Editing a minibinder against a CheX-like domain

Target, a chemotaxis phosphatase CheX-like domain-containing protein from Acidobacteriaceae: MSVEQISATLQTAMTEVLESMCFILPGEPVDMAAFAGEPWMEHTLTFHGPEEGRFGIRAPRPVAVRIASDFLGEDPVDLSEQQVGEVMNELANMVCGNVLGHCYHDHAFALTSPTMMNPVTQEQGAQFDWEEGVLVAWVKTY

Starting minibinder, 64 residues: SINEVFKNMRKIREKLAEEFPDENPFGFPYEVVREGDEWVLVLTLRNVTVYVDEDGEIIRVERH

In silico complex, binder last:
């Protein structure tokens, strides 16, 4: 899998999942100054199949809270940290599964349960932008 | 394709929460496997294993 193909697949997966999960469409990049000083949340998993590797997503915490609010249909003030983390774990599952479905379309594969990564990694990947947020997804094969 | 299932996992999770209220419907381990001529999503929860077809329908449940 070439770097260009991986990046395109990551973009496609994030687009498909964010649209279906949260009705989020790509748009003008958010002004990142809005998230200055905010921690990022990163959720990672391992996968097994034709290739072995790790997958992760990360977003600024306010973005993760908004995604969780939309996904659960709850006001942000009513969300616990656990609920936000659980939605982000599910988002990681959905995006990774979509990526692997595109890359390994005729092969079986398996994903471990996602977990929050502390500290946030510096893995390079694809960035999905919209007016209110940003999501980064990355894949690393062994 | 199994990709449509992943785009609609919210719907599947809602079904799981309704049918298995004691299970955590988030972030569970899963496999994509071939059964006959179909792709099947295998979801391993705490007390049950749930099998989901390409249309997002639960086709089999195994209690642990």
């Amino acid at each position: 899998m070439s770097v260009e193909q991986i990046s395109a697949t990551l973009q496609t997966a994030m687009t498909e999942v964010l649209e279906s999960m949260c009705f989020i469409l790509p748009g003008e990049p958010v002004d990142m100054a809005a998230f200055a000083g905010e921690p990022w949340m990163e959720h990672t998993l391992t996968f097994h199949g034709p290739e072995e590797g790790r997958f992760g997503i990360r977003a600024p915490r306010p973005v993760a809270v908004r995604i969780a609010s939309d996904f659960l249909g709850e006001d942000p003030v009513d969300l616990s940290e656990q609920q936000v983390g659980e939605v982000m774990n599910e988002l990681a599952n959905m995006v990774c599964g979509n990526v692997l479905g595109h890359c390994y379309h005729d092969h079986a594969f398996a994903l471990t349960s996602p977990t929050m990564m502390n500290p946030v990694t510096q893995e390079q990947g694809a960035q999905f932008d919209w007016e209110e947020g940003v999501l980064v997804a990355w894949v690393k094969t062994y | 394709s199994i990709n449509e299932v992943f785009k609609n996992m919210r719907k599947i999770r809602e079904k799981l929460a309704e049918e298995f209220p004691d299970e955590n419907p988030f972030g569970f381990p899963y496999e994509v496997v071939r059964e006959g001529d179909e792709w099947v999503l295998v979801l391993t929860l705490r007390n049950v294993t749930v099998y989901v077809d390409e249309d997002g329908e639960i086709i089999r449940v195994e209690r642990h």

The site combined target helices bearing Met21, Phe71, Glu90, Met94 and Asn98 with a strand running from Phe109 to Leu111. The binder laid its first helix and a loop against the helices and paired its first strand with the target's. All structures and outcomes here were computed, with no experimental check.

Round 1 put leucine in place of Val32, a binder strand residue that touched target Phe109 and shared a backbone hydrogen bond with it. The edit was likely a setback for predicted binding. The variant could not be placed reliably, perhaps because β-branched valine suited the paired strand better.

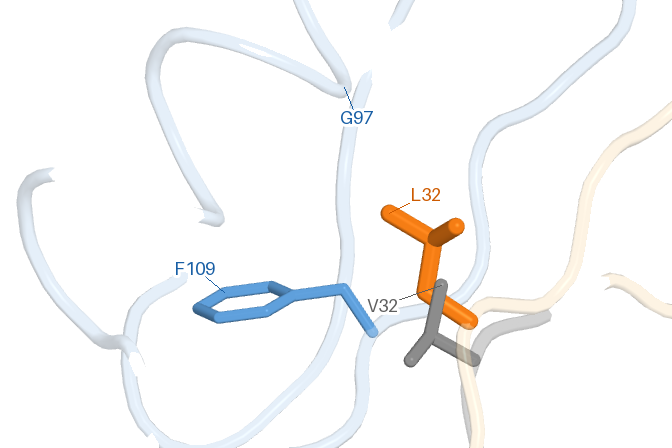
Leucine in place of Val32 near target Gly97 and Phe109, with the old side chain gray, the new one orange and target residues blue. Dashes in these pictures mark polar contacts in a single prediction; the text counts only contacts that most of the models share.

Round 2 put leucine in place of Phe26, which lay against target Phe71, Leu72, Glu86 and Glu90, and arginine in place of Pro29, which grazed target residues 111 to 113. I'd call the pair a predicted winner, and it became the incumbent. Leu26 kept all its neighbours but Leu72, Arg29 stayed peripheral, and binder Tyr30 reached target Glu90. A smaller hydrophobe may have seated the loop better, but neither edit was tested alone.

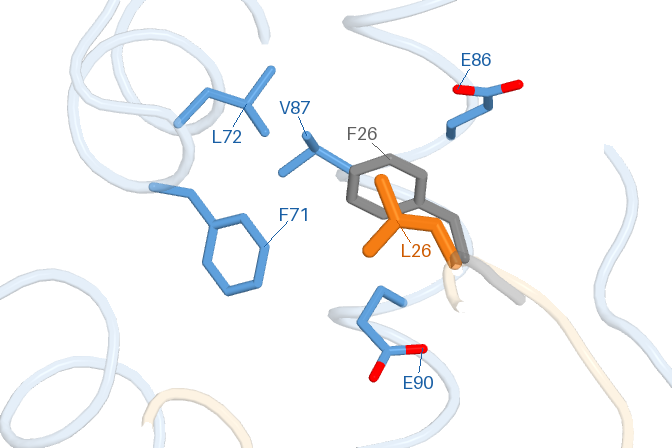
Leucine in place of Phe26, with target Phe71, Leu72, Glu86, Val87 and Glu90.

Round 3 tried histidine in place of Arg13, which rested on target Phe71 from the binder's helix. Here was the deal with this variant: it was predicted to bind better, and it was kept. His13 hydrogen-bonded to target Glu90, although binder Lys7 lost its contacts with target Glu16 and Ser20. The compact ring probably held a donor at a better distance from the carboxylate.

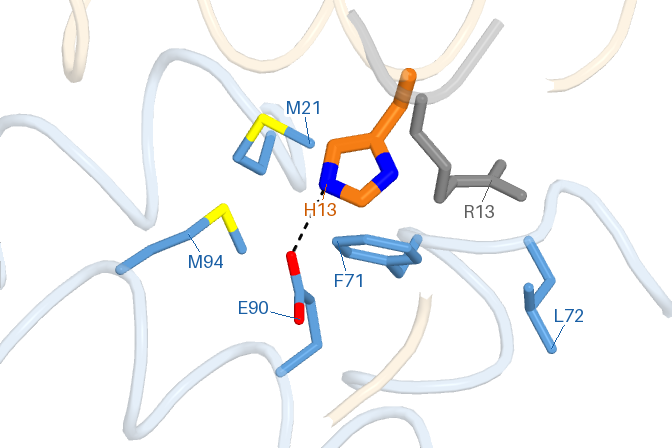
Histidine in place of Arg13, with target Met21, Phe71, Glu90 and Met94.

Round 4 tried glutamate in place of Phe6, which sat against target Gly97, Asn98 and Phe109. This was likely a large setback in modelled binding. Glu6 hydrogen-bonded to the Asn98 backbone but lost Phe109, and binder Tyr30 let go of target Glu90. A charge was presumably a poor substitute for a ring covering the flat surface over a glycine.

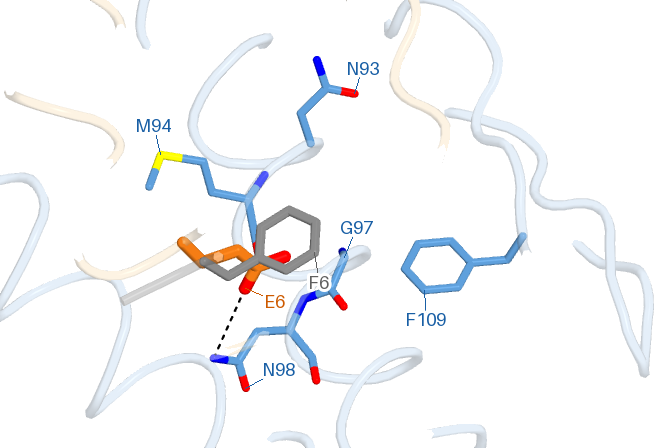
Glutamate in place of Phe6, with target Gly97, Asn98 and Phe109.

Round 5 put serine in place of Asn3, glutamate in place of Arg10 and lysine in place of Leu26. Asn3 had touched target Gly101 and His102; Arg10 had met target Met21 and Phe23 and bonded to the Ser20 and Met21 backbone; Leu26 had touched target Phe71, Glu86 and Glu90. I'd call the set a heavy predicted loser. No dependable binding arrangement emerged. Glutamate cannot donate arginine's hydrogen bonds, though any of the edits could have been responsible.

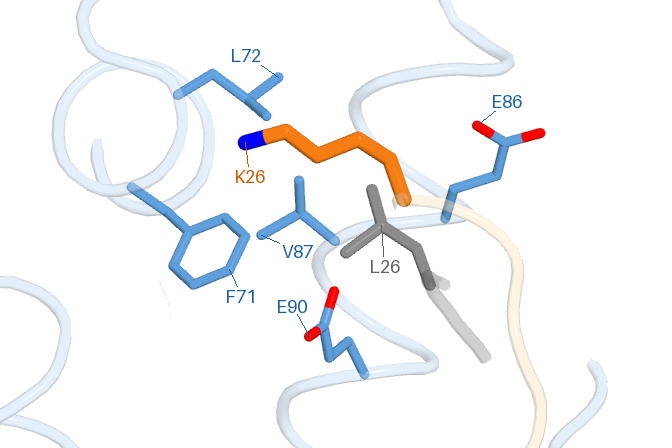
Lysine in place of Leu26, with target Phe71, Leu72, Glu86, Val87 and Glu90.

Round 6 tried glutamate in place of Met9, a helix residue touching target Met94. The upshot was far weaker predicted binding. Glu9 still met Met94 and also reached target Met21, so the likely cost was burying a carboxylate between methionines, near the target's acidic Glu90.

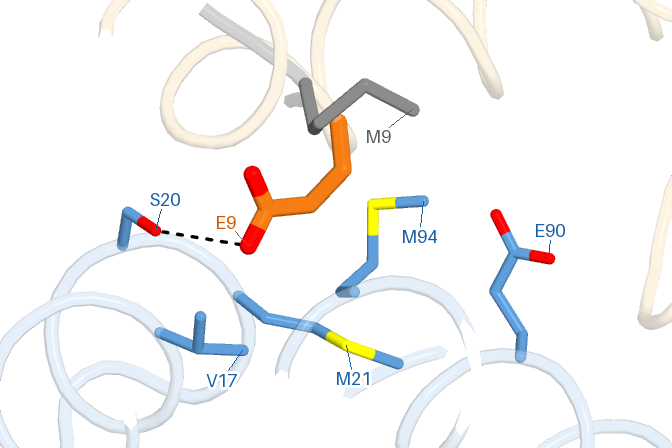
Glutamate in place of Met9, with target Met21, Glu90 and Met94.

Round 7 put arginine in place of Leu26, the loop residue against target Phe71, Glu86 and Glu90. The edit was likely a major setback for predicted affinity. The model found no convincing placement. Despite the nearby glutamates, this spot seemed to need a hydrophobe beside Phe71 more than a positive charge.

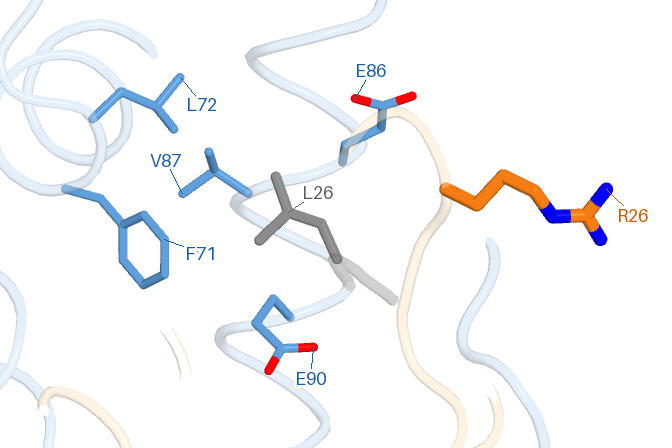
Arginine in place of Leu26, laid onto the earlier design's pose, with target Phe71, Glu86 and Glu90.

Round 8 combined aspartate in place of Asn3, which touched target Gly101 and His102, with isoleucine in place of Arg10, which bonded to the target's Ser20 and Met21 backbone. I'd call this a loser for modelled binding. Asp3 only brushed its former partners, while Ile10 met target Ser20, Met21 and Phe71 without hydrogen bonds. Losing arginine's donors was a plausible cause, though not an isolated one.

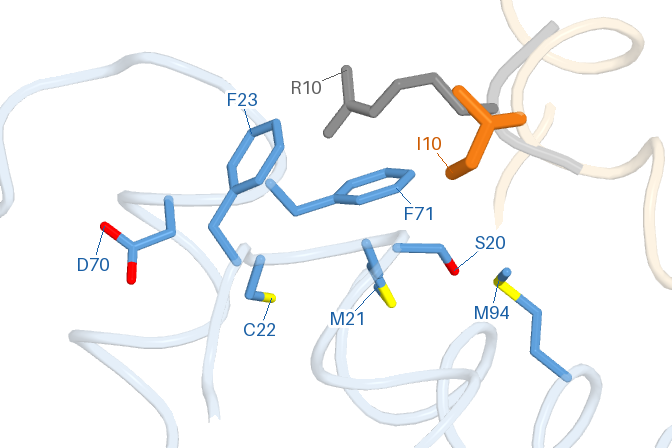
Isoleucine in place of Arg10, with target Ser20, Met21, Phe23 and Phe71.

Round 9 tried lysine in place of Arg34, a strand residue with no lasting target contact. The deal here was better predicted binding, and the variant became the incumbent. Lys34 also stayed clear of the target, so the contacts did not explain the gain.

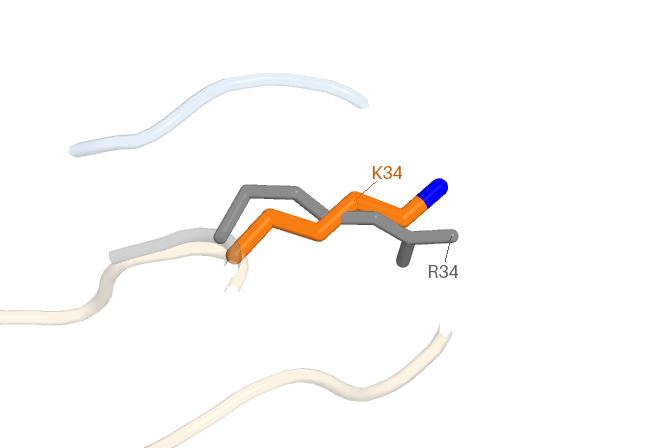
Lysine in place of Arg34, with no target residue close enough to draw.

Round 10 put isoleucine in place of Phe28, phenylalanine in place of Tyr30 and phenylalanine in place of Val33. Phe28's backbone had bonded to target Asn93, and Val33 had skimmed target Ala108. Tyr30 had touched target Asn93, paired with Leu111 and hydrogen-bonded to Glu90. The trio was likely a large setback for predicted binding. Ile28 and Phe33 kept their predecessors' contacts, but Phe30 lost Glu90. That made the missing hydroxyl my main suspect, although contacts also shifted elsewhere.

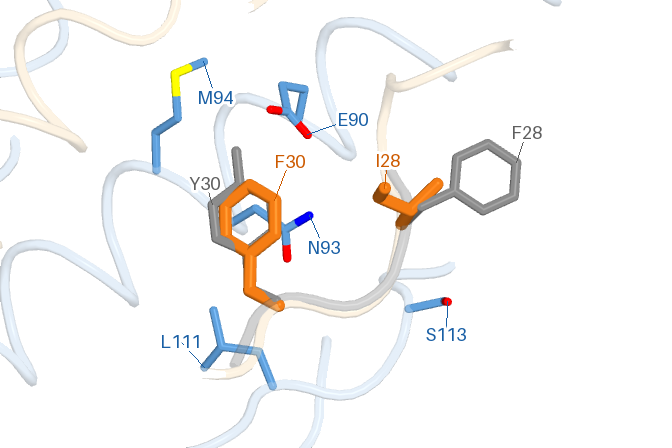
Phenylalanine in place of Tyr30 and isoleucine in place of Phe28, with target Glu90, Asn93 and Leu111.

Round 11 tried phenylalanine in place of Val5, a helix residue that did not engage the target. I'd call it a predicted loser. Phe5 made no sustained contact either, and binder Phe6 picked up target Met94, which left the decline unexplained.

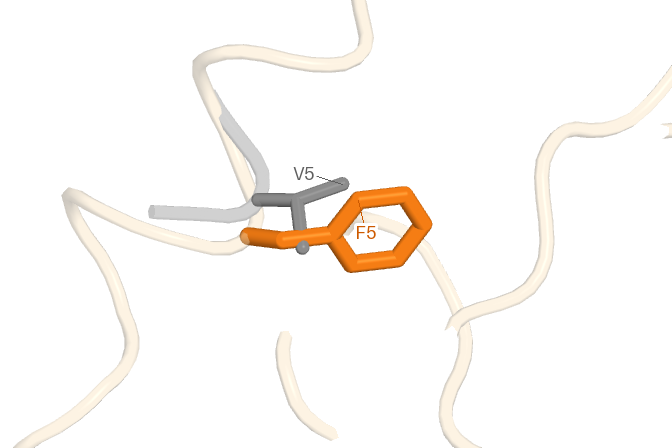
Phenylalanine in place of Val5, with no target residue near enough to draw.

Round 12 put isoleucine in place of Phe6, which touched target Gly97, Asn98 and Phe109, and tryptophan in place of His13, which touched target Met21 and bonded to Glu90. The result was weaker modelled binding. Trp13 preserved the Glu90 bond, but Ile6 met only target Met94 and Gly97, and binder Ile2 lost target Gly101, His105 and Phe109. The start of the helix may have loosened through a smaller residue at 6, a bulkier one at 13, or both.

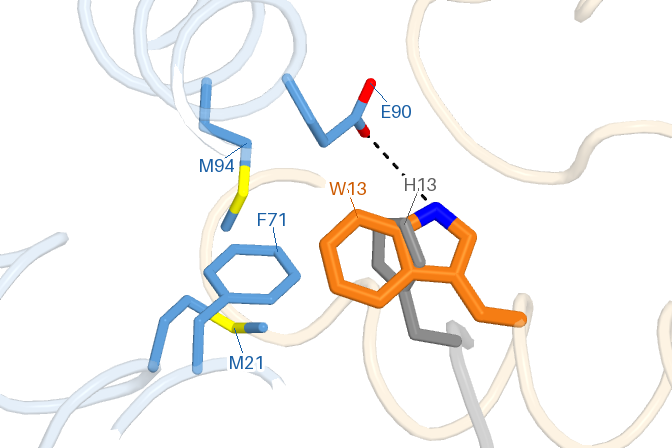
Tryptophan in place of His13, with target Met21, Phe71, Glu90 and Met94.

Round 13 combined phenylalanine in place of Val5, arginine in place of Glu14 and glycine in place of Leu45, none of which had held onto the target. The combination was likely an improvement in predicted binding, and it was carried forward. The new residues also stayed off the target. Binder Asn3 traded a bond to target His102 for bonds to Asn98, Phe6 gained target Met94, and binder Gly27 and Phe28 lost backbone bonds to target Glu90 and Asn93. Since Phe5 alone had hurt, the benefit presumably came indirectly from the other edits or the combination.

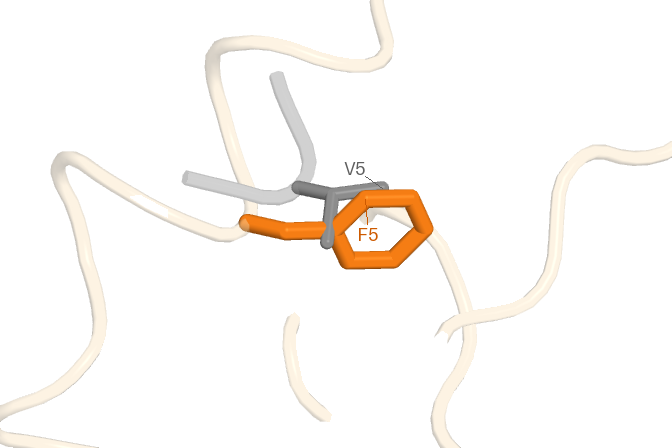
Phenylalanine in place of Val5, with no target residue within drawing range.

Round 14 tried aspartate in place of Asn3, which now bonded to target Asn98 and touched Gly101 and His102. I'd call it neutral for predicted binding, and the incumbent stayed. Asp3 kept Gly101 and His102 and moved its hydrogen bonding to His102, apparently an even trade. This pointed toward Ile10 as the trouble in round 8, albeit in a different background.

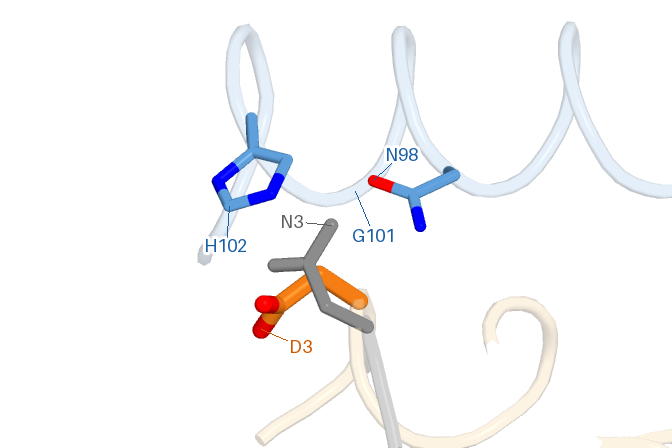
Aspartate in place of Asn3, with target Asn98, Gly101 and His102.

Round 15 put tyrosine in place of Phe6, which touched target Met94, Gly97, Asn98 and Phe109, and glutamine in place of Pro25, which grazed target Glu90. Here was the deal: predicted binding fell sharply. Tyr6 lost Phe109, Gln25 held no contact, and binder Asn3 lost its bonds to target Asn98. The hydroxyl may have fitted poorly, or the loop may have missed proline's rigidity.

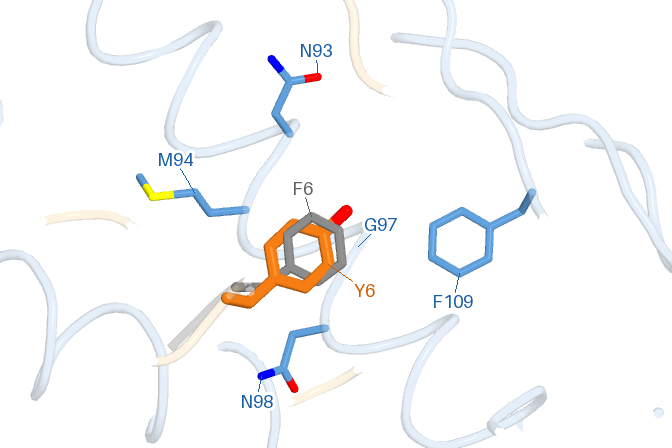
Tyrosine in place of Phe6, with target Met94, Gly97, Asn98 and Phe109.

Round 16 put isoleucine in place of Arg10, threonine in place of Leu26 and asparagine in place of Arg29. Arg10 had held the target's Met21 backbone and touched Phe23, Leu26 had met target Phe71, Glu86, Val87 and Glu90, and Arg29 had brushed target Leu111 and Ser113. This was likely a severe setback for modelled binding. Asn29 gained hydrogen bonds to Ser113, but Ile10 lost the backbone bond and Phe23, and Thr26 lost Phe71 and Val87. Those losses probably outweighed the new polar contacts.

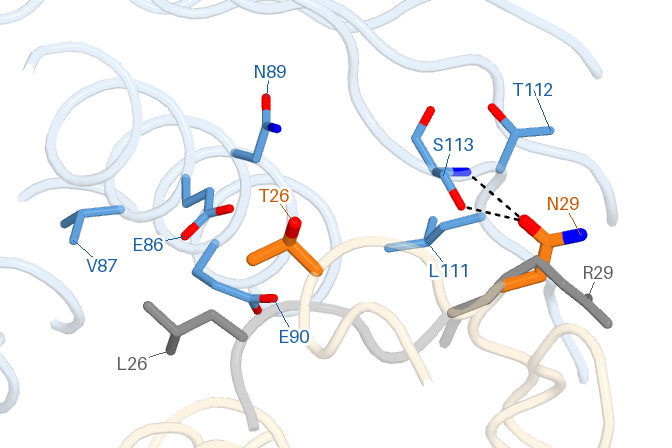
Threonine in place of Leu26 and asparagine in place of Arg29, with target Glu86, Val87, Glu90 and Ser113.

Round 17 tried tyrosine in place of Arg29, which lightly touched target Leu111 and Ser113. I'd call it a loser for predicted affinity. Tyr29 settled against Ser113, so closer contact did not help, and the contacts offered no clear reason.

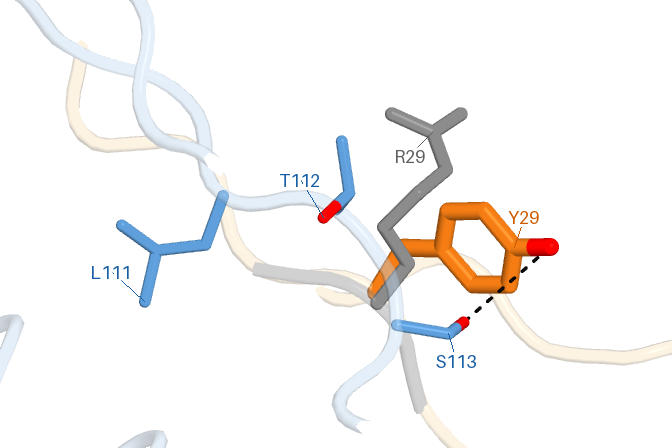
Tyrosine in place of Arg29, with target Leu111, Thr112 and Ser113.

Round 18 put isoleucine in place of Phe6, which spanned target Met94, Gly97, Asn98 and Phe109, and glutamine in place of Met9, which touched target Met21 and Met94. The bottom line was weaker predicted binding. Ile6 reached target Val17 but lost Gly97 and Phe109, while Gln9 gave up Met21 and bonded to target Glu90. Together they probably thinned the hydrophobic centre of the interface.

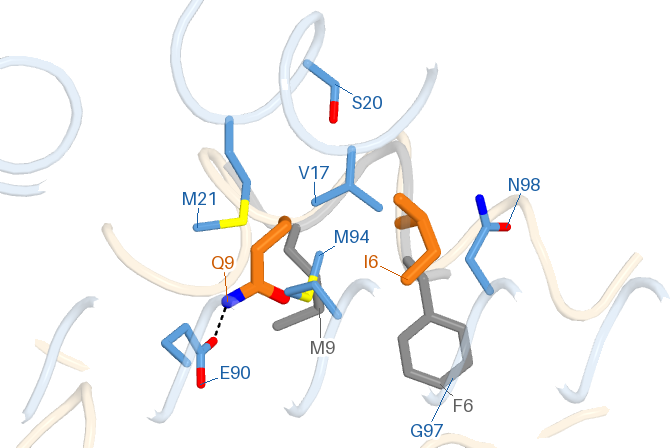
Isoleucine in place of Phe6 and glutamine in place of Met9, with target Val17, Met21, Glu90, Met94 and Gly97.

Round 19 put phenylalanine in place of Asn3, methionine in place of Arg10 and isoleucine in place of Glu31. Asn3 had bonded to target Asn98, Arg10 to the target's Met21 backbone, and Glu31 had touched target Ala110. The set was likely a large setback for predicted binding. Ile31 kept Ala110, but Phe3 and Met10, while still touching the target, made no hydrogen bonds. Nonpolar contact apparently could not stand in for them, though the blame could not be divided.

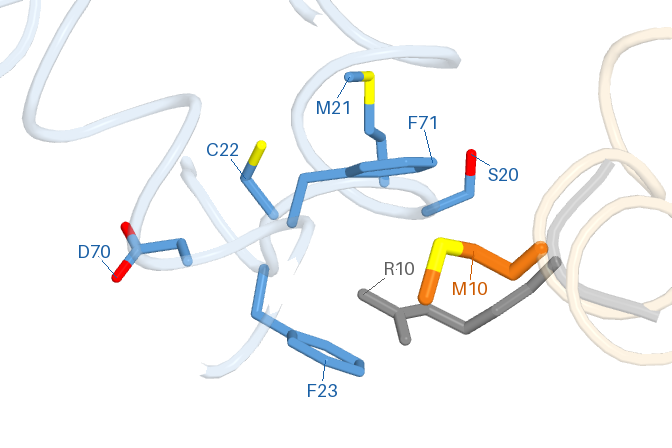
Methionine in place of Arg10, with target Met21, Phe23 and Phe71.

The round 13 design was the best overall, with a confidently modelled interface and far better predicted binding than the start. It carried Phe5, His13, Arg14, Leu26, Arg29, Lys34 and Gly45.

Final sequence: SINEFFKNMRKIHRKLAEEFPDENPLGFRYEVVKEGDEWVLVLTGRNVTVYVDEDGEIIRVERH

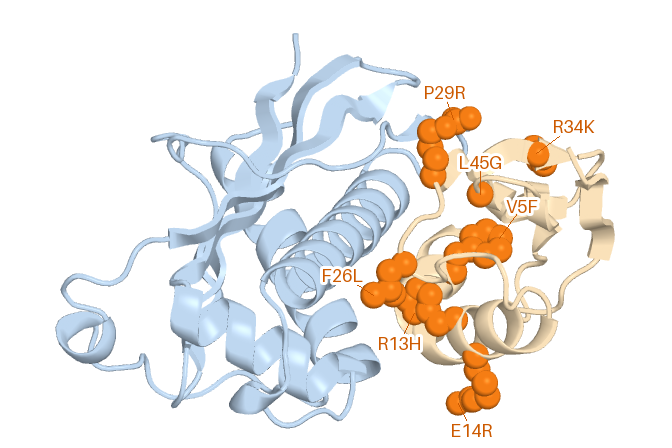
The final complex, with the target pale blue, the binder pale orange and side chains that differ from the start as orange spheres.

The predictions favored a hydrophobic centre on the binder: phenylalanine at 6 over target Gly97 and Phe109, methionine at 9 between target Met21 and Met94, and leucine at 26 against target Phe71 and Val87. Around it they favored hydrogen-bond donors, with His13 and Tyr30 addressing target Glu90 and Arg10 holding the target's Met21 backbone, though the evidence for Tyr30 and Arg10 came only from combined edits. Position 3 accepted asparagine or aspartate. Binder residues 30 and 32 paired with the target strand at Leu111 and Phe109, with valine preferred to leucine at 32, and the unedited Trp39 covered target Asp106 to Ala108.

The predictions argued most clearly against glutamate at binder positions 6 and 9 and arginine at 26, and also against tyrosine at 29. Every variant that removed Phe6 or Arg10 fared worse, and extra contacts alone were no guide to better predicted binding.